User: The target is an Actinomycetota transcriptional regulator with an XRE-family HTH domain.

Target sequence: MVLLRRYIGGVLREYRAERNLTLHEVAKPARVSKGYLSEVERGKKEASSEVLAAVAAALDVPLSQIILDVGFKMAATEGIIPDSVPADLVDRYGSELVEL

Starting nanobody, numbered sequentially: EVQLQESGGGLVQAGGSLRLSCAASGRTYRPITMGWFRQAPGKEREFVAEILWVIGKAYYADSVKGRFTISRDNAKNTVYLQMNSLKPEDTAVYYCAARYSILGGKLYWGQGTQVTVSS

Here is the predicted structure of the unmutated complex.
Amino acid sequence: MVLLRRYIGGVLREYRAERNLTLHEVAKPARVSKGYLSEVERGKKEASSEVLAAVAAALDVPLSQIILDVGFKMAATEGIIPDSVPADLVDRYGSELVEL
Amino acid sequence: EVQLQESGGGLVQAGGSLRLSCAASGRTYRPITMGWFRQAPGKEREFVAEILWVIGKAYYADSVKGRFTISRDNAKNTVYLQMNSLKPEDTAVYYCAARYSILGGKLYWGQGTQVTVSS
């Protein structure tokens, strides 16, 4: 079983890497040490809600978006992501085209 | 504001291949999904393919399964559509689309790129 903190840390690391930011460049505005942030990213430490919000702000990403990304990764592991196009998705796109 | 920029369309012979690209900008976070729709003259816009961005799960219309492959590049905020074994009936304007909300909401659309498959 993969712990929630491992998913959270992974998503934070992905965003930092995408922005080409160092641990220091995120840790400083988030008011944590870079060593602590490194442990959070590797899933070795639990970030408090306040720390998580501060890191999200330093990454310029809404915290809700981080949680959604975590949720999708967990859902994939839990096997609840559909294997085929849902019928209502196809109908929904068709309806939007008519309205446009 | 979200902006989608398509490229890669053109004229190709039946049996040939094309690769479409669509780069997204205007948000600091990932889309929920990105994908492709197409519209042939006189027809309604129809679904082609989409990708659930975070996990890379791809979905296809039955008419393109096995011939088209959707993929994405996180670093470039870009989705690709590799179109192989093209047929004249694949001729259409291809539109990139993105969704940034799981609660329904607005689809963002590109300007479209023409794909023409000659027999």

All structures and effects on binding here are computed rather than measured.

Is the nanobody's Y29→L + R30→N + G105→T variant a stronger or weaker binder?

Reply: Weaker, by prediction, with no reliable pose. Binder R30 originally forms salt bridges with target E14, E18 and D69, while binder Y29 rests against target P62 and Q65. Neutral asparagine cannot replace those bridges, which may contribute.

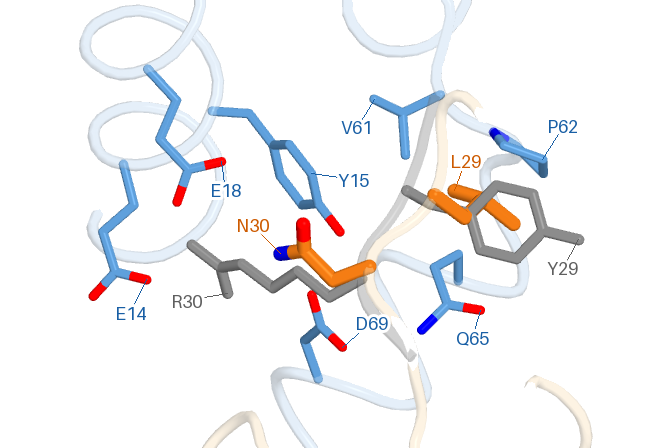
Y29→L and R30→N overlaid on the earlier pose near target E14, E18, P62 and D69, with old side chains gray, new ones orange and target residues blue. Throughout, dashed lines are the polar contacts of just the one model drawn; the description keeps to bonds found in a majority of the models.

User: How does binding shift, if at all, with L52→I + Y59→I + L107→N?

Reply: Predicted binding shifts downward, and the pose becomes uncertain. In the parent, the best design so far, Y59 lies along target P82 to V85 and hydrogen-bonds to that loop's backbone. Isoleucine lacks both ring and hydroxyl, a plausible cost.

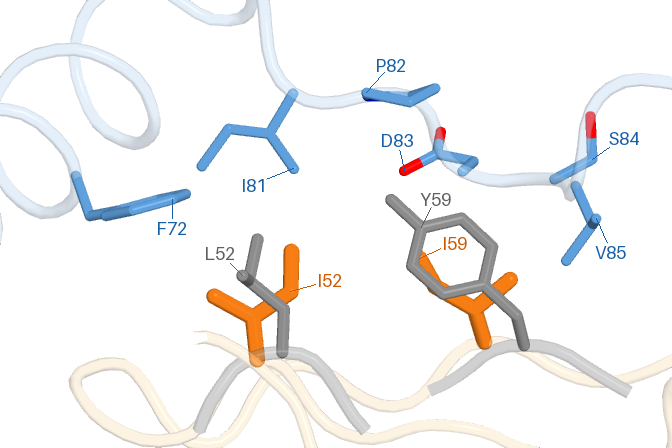
Y59→I and L52→I near target F72 and I81 to V85.

User: True or false: T28→S + E50→I + R99→V would boost affinity.

Reply: True, predicted affinity rises, making this the parent. Binder I50 trades a hydrogen bond to target Y93 for packing against target L89 and Y93, and binder V99 also meets that ring. Nonpolar side chains probably suit this patch better than charges. Binder S28 retains threonine's bonds to target R19 and D60.

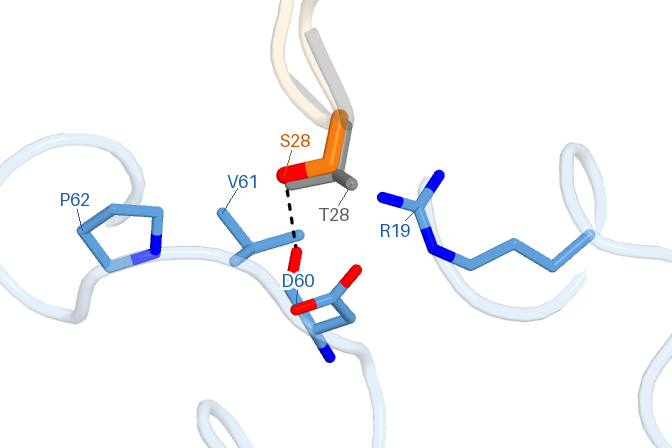
T28→S beside target R19 and D60.

User: Is I102→V + L107→S stronger or weaker than the parent?

Reply: Stronger in the model, so both swaps carry forward. Binder V102 settles against target L68, which isoleucine only grazes, while binder S107 keeps leucine's contacts with target Y93 and E96. Smaller side chains may help CDR3 seat itself.

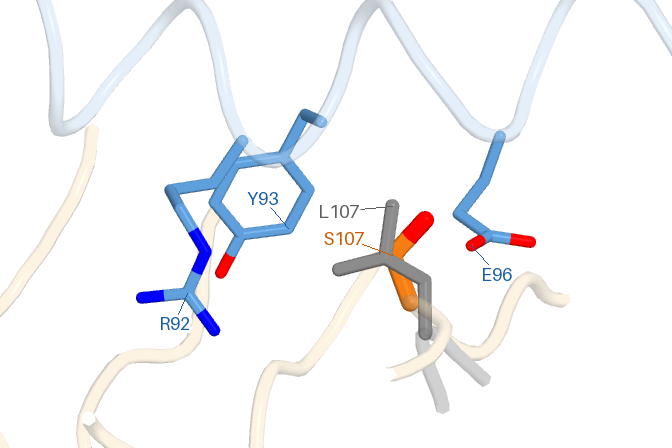
L107→S beside target R92, Y93 and E96.

User: How does binding shift with Y59→F + V99→S + K106→L?

Reply: Sharply downward, by prediction, without a dependable pose. Binder position 59 loses the hydroxyl suited to bonding target P82's backbone, and position 99 loses the nonpolar group lying against target Y93. Either could matter.

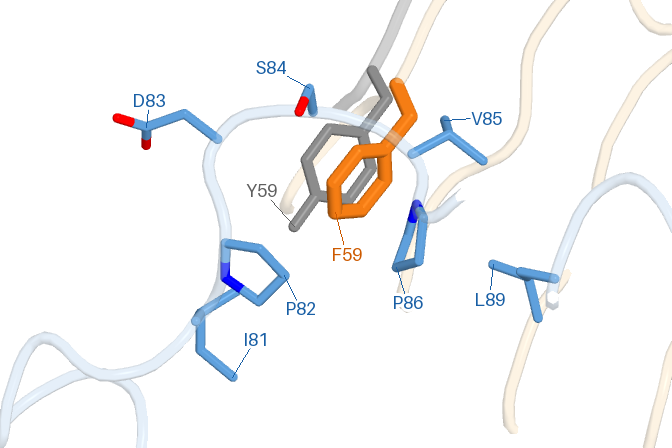
Y59→F along target I81 to P86.

User: True or false: I55→L + L103→I + G104→H would raise affinity.

Reply: False; computed affinity falls. Binder L55 touches target F72, K73, A76 and I81 just as isoleucine does, and the other two positions still only brush the target. The contacts don't explain this loss.

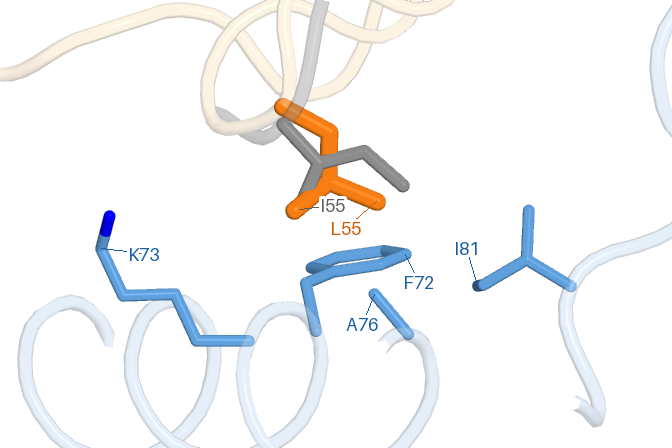
I55→L among target F72, K73, A76 and I81.

User: Does L52→E + A98→V make a stronger or weaker binder?

Reply: Much weaker, the model predicts, and it cannot place the binder confidently. Binder L52 sits at the edge of target F72, I81 and L89, where a carboxylate would probably be poorly accommodated. Added bulk at binder position 98 could also contribute.

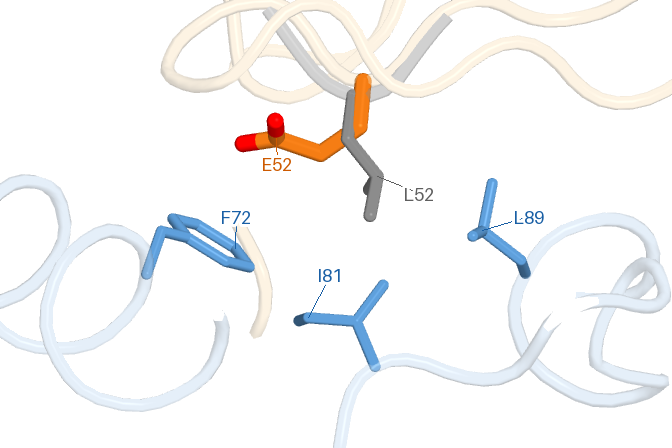
L52→E near target F72, I81 and L89.

User: Does binding shift with L52→I + V54→A?

Reply: It shifts upward in the prediction, giving a new parent. In CDR2, I52 now packs against target F72, which leucine only skims. Binder A54 keeps contact with target D69 and F72 and gains a backbone hydrogen bond to target K73, perhaps because a smaller side chain allows a closer approach.

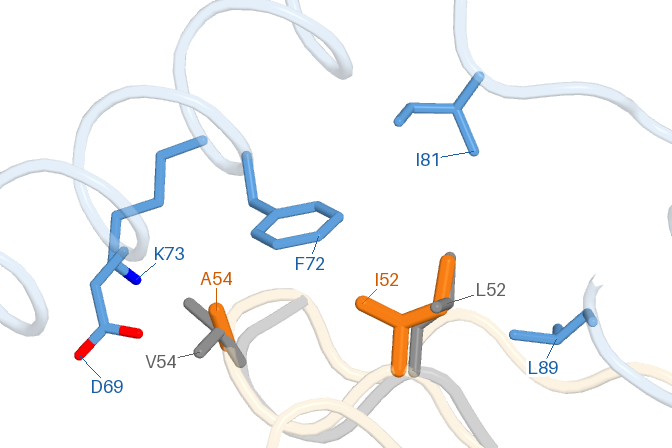
V54→A and L52→I near target D69, F72 and K73.

User: True or false: Y29→N + I32→Y + S107→A would boost affinity.

Reply: False; expected affinity drops. Binder N29 gives up most of tyrosine's packing against target P62 and Q65, binder S28 loses target D60, and binder A107 loses target E96. Binder Y32 adds contact with target L89, apparently too little to compensate.

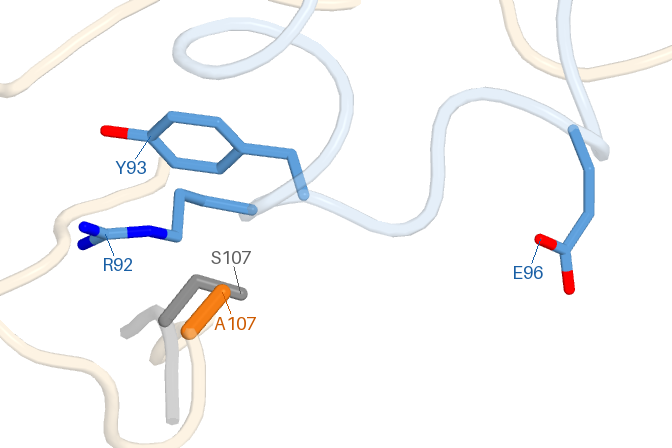
S107→A beside target Y93 and E96.

User: Is I52→T + S107→R stronger or weaker than the parent?

Reply: Far weaker by prediction, with no trustworthy pose. Threonine brings polarity to the contact with target F72, and arginine may crowd the space beside target Y93. This trial cannot separate the two.

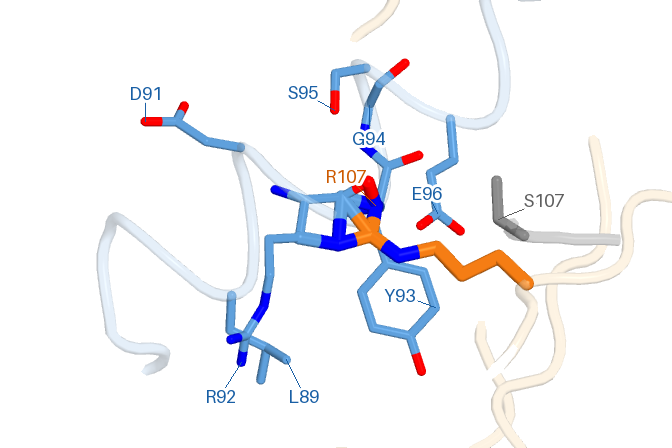
S107→R near target D91 to E96.

User: Which way, if any, does I32→F + I55→M shift binding?

Reply: Modelled binding shifts steeply downward, leaving the pose unresolved. Both parent isoleucines press against target F72, so larger or longer replacements may not fit around that ring, despite being hydrophobic.

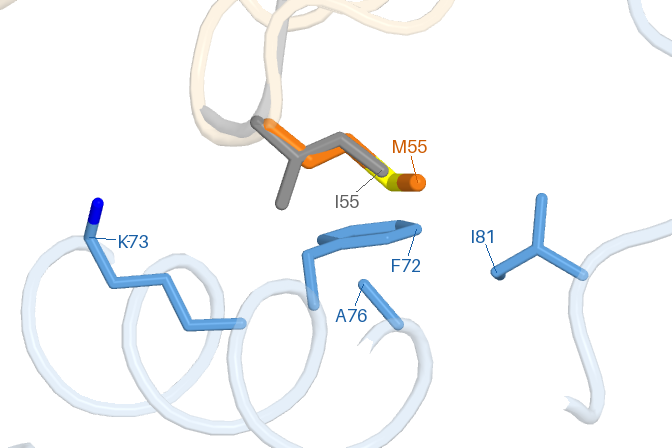
I55→M among target F72, K73, A76 and I81.

User: True or false: S28→T + S107→L would improve affinity.

Reply: False; predicted affinity goes down. Binder T28 keeps serine's contacts, whereas binder L107 retains target Y93 but loses packing and a backbone hydrogen bond with target E96. That points tentatively to position 107.

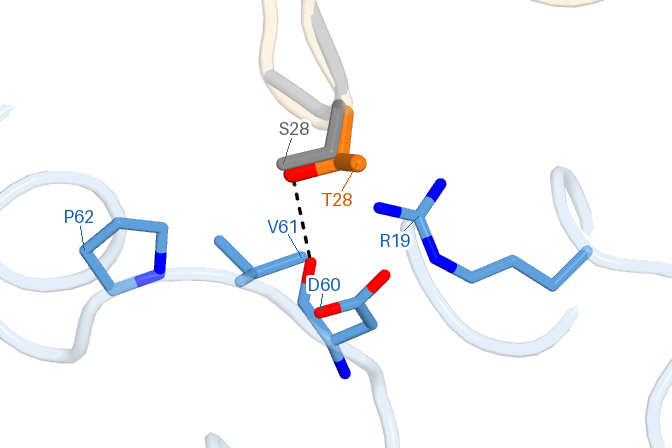
S28→T beside target R19 and D60.

User: Is K57→A + S101→T + L103→F a stronger or weaker binder?

Reply: Much weaker, as computed. Binder A57 loses lysine's contact with target D83, and binder Y59 stops packing against target P82. Among backbone bonds to target R92, binder position 101 keeps one, 103 gains one and 104 loses one. These modest changes don't readily explain so large a drop.

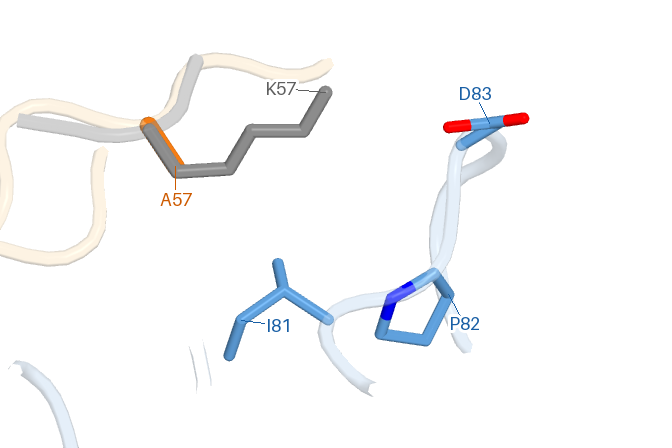
K57→A near target I81, P82 and D83.

User: How does binding respond to R30→S + K106→V?

Reply: It is predicted to fall sharply, and no convincing pose emerges. Serine has neither the charge nor the reach to bridge target E14, E18 and D69. The parent's K106 bonds to target E96 through the backbone, so losing arginine seems the likelier cause.

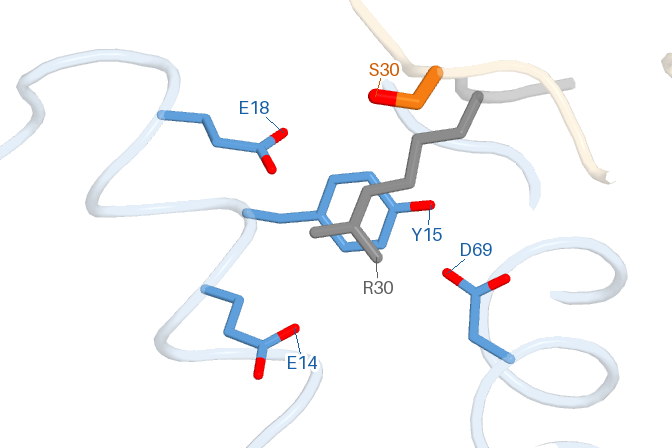
R30→S facing target E14, Y15, E18 and D69.

User: True or false: A54→V + L103→S would boost affinity.

Reply: False; modelled affinity declines. Binder V54 still touches target K73 but lacks alanine's backbone bond to it. Binder S103 loses leucine's light contact with target R92, and neighbouring binder G104 loses its bond to that arginine. Either region could be responsible.

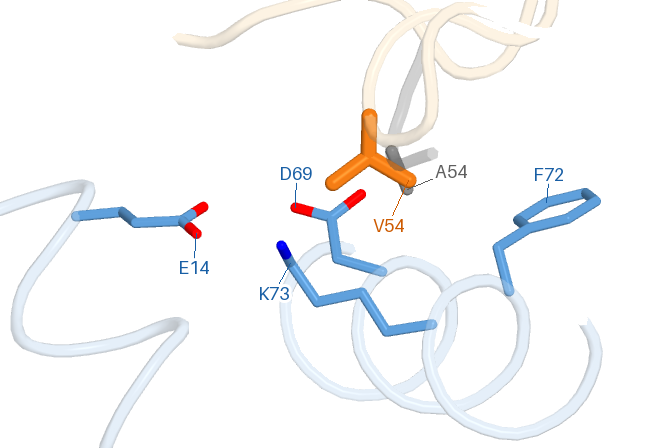
A54→V beside target D69, F72 and K73.

User: Is A58→P + V102→P + K106→P stronger or weaker than the parent?

Reply: Stronger by prediction, so it becomes the parent. Binder P102 keeps valine's contact with target L68, position 58 still has no stable contact, and binder positions 106 and 107 lose backbone bonds to target E96. Contacts don't explain the gain, though prolines may stiffen the loops in a useful shape.

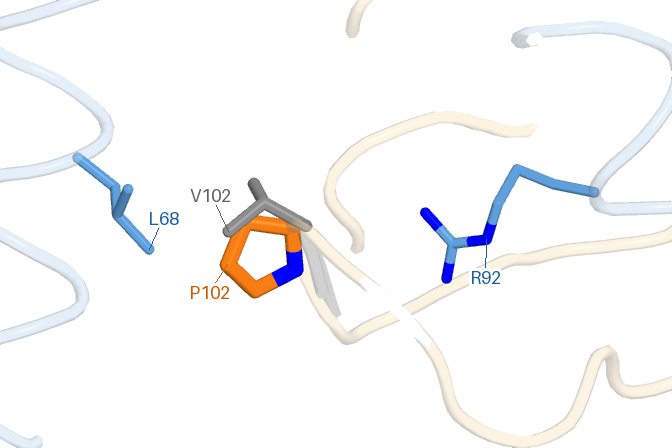
V102→P near target L68 and R92.

User: How does binding shift with Y29→R + I52→F + A54→L?

Reply: Far downward in the model, with no reliable placement. Phenylalanine and leucine may overfill the space around target F72, while arginine replaces the ring resting on target P62.

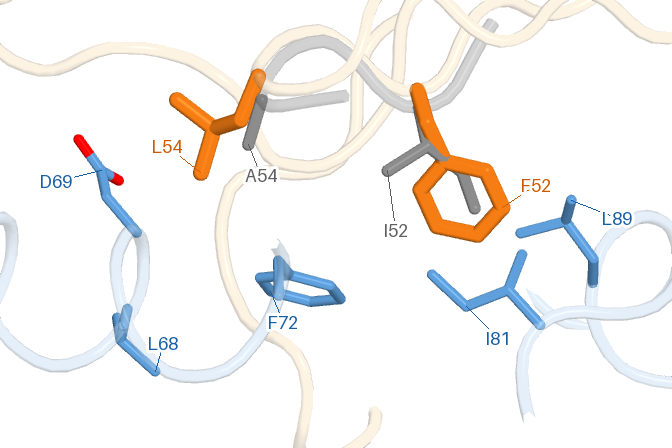
A54→L and I52→F near target D69, F72 and I81.

User: Which design is best overall?

Reply: The one carrying T28→S + E50→I + L52→I + V54→A + A58→P + R99→V + I102→P + K106→P + L107→S. It is predicted to bind far better than the start, with a confidently modelled interface.

Its sequence: EVQLQESGGGLVQAGGSLRLSCAASGRSYRPITMGWFRQAPGKEREFVAIIIWAIGKPYYADSVKGRFTISRDNAKNTVYLQMNSLKPEDTAVYYCAAVYSPLGGPSYWGQGTQVTVSS

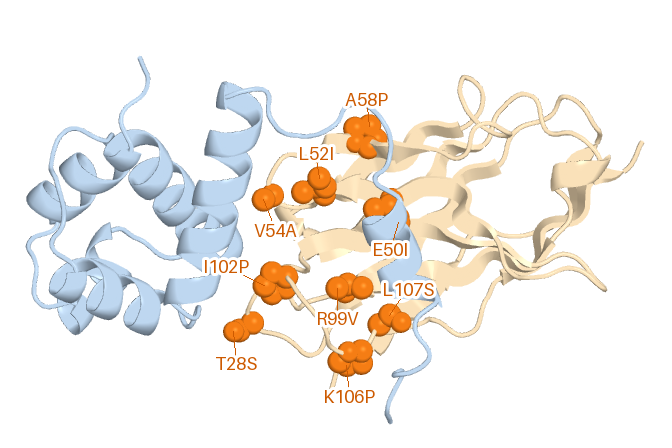
The final complex, target pale blue and binder pale orange, with side chains that differ from the start as orange spheres.

User: What does this target want from a binder?

Reply: Because swaps come in groups, individual preferences are inferences. In CDR1, the predictions favor a long positive side chain, R30, against target E14, E18 and D69, and an aromatic Y29 against target P62 and Q65.

Around target F72, they favor isoleucines at binder positions 32, 52 and 55, with a small alanine at 54. Binder Y59 supplies a ring and hydroxyl along target P82 to P86, while nonpolar binder I50 and V99 cover the patch around target Y93. In CDR3, they favor compact P102 against target L68, backbone bonds to target R92, and serine at binder position 107. Prolines at binder positions 58 and 106 may help indirectly.

They disfavor removing binder R30 or Y59, adding bulk around target F72, and putting charged or polar side chains at binder positions 50, 52 and 99.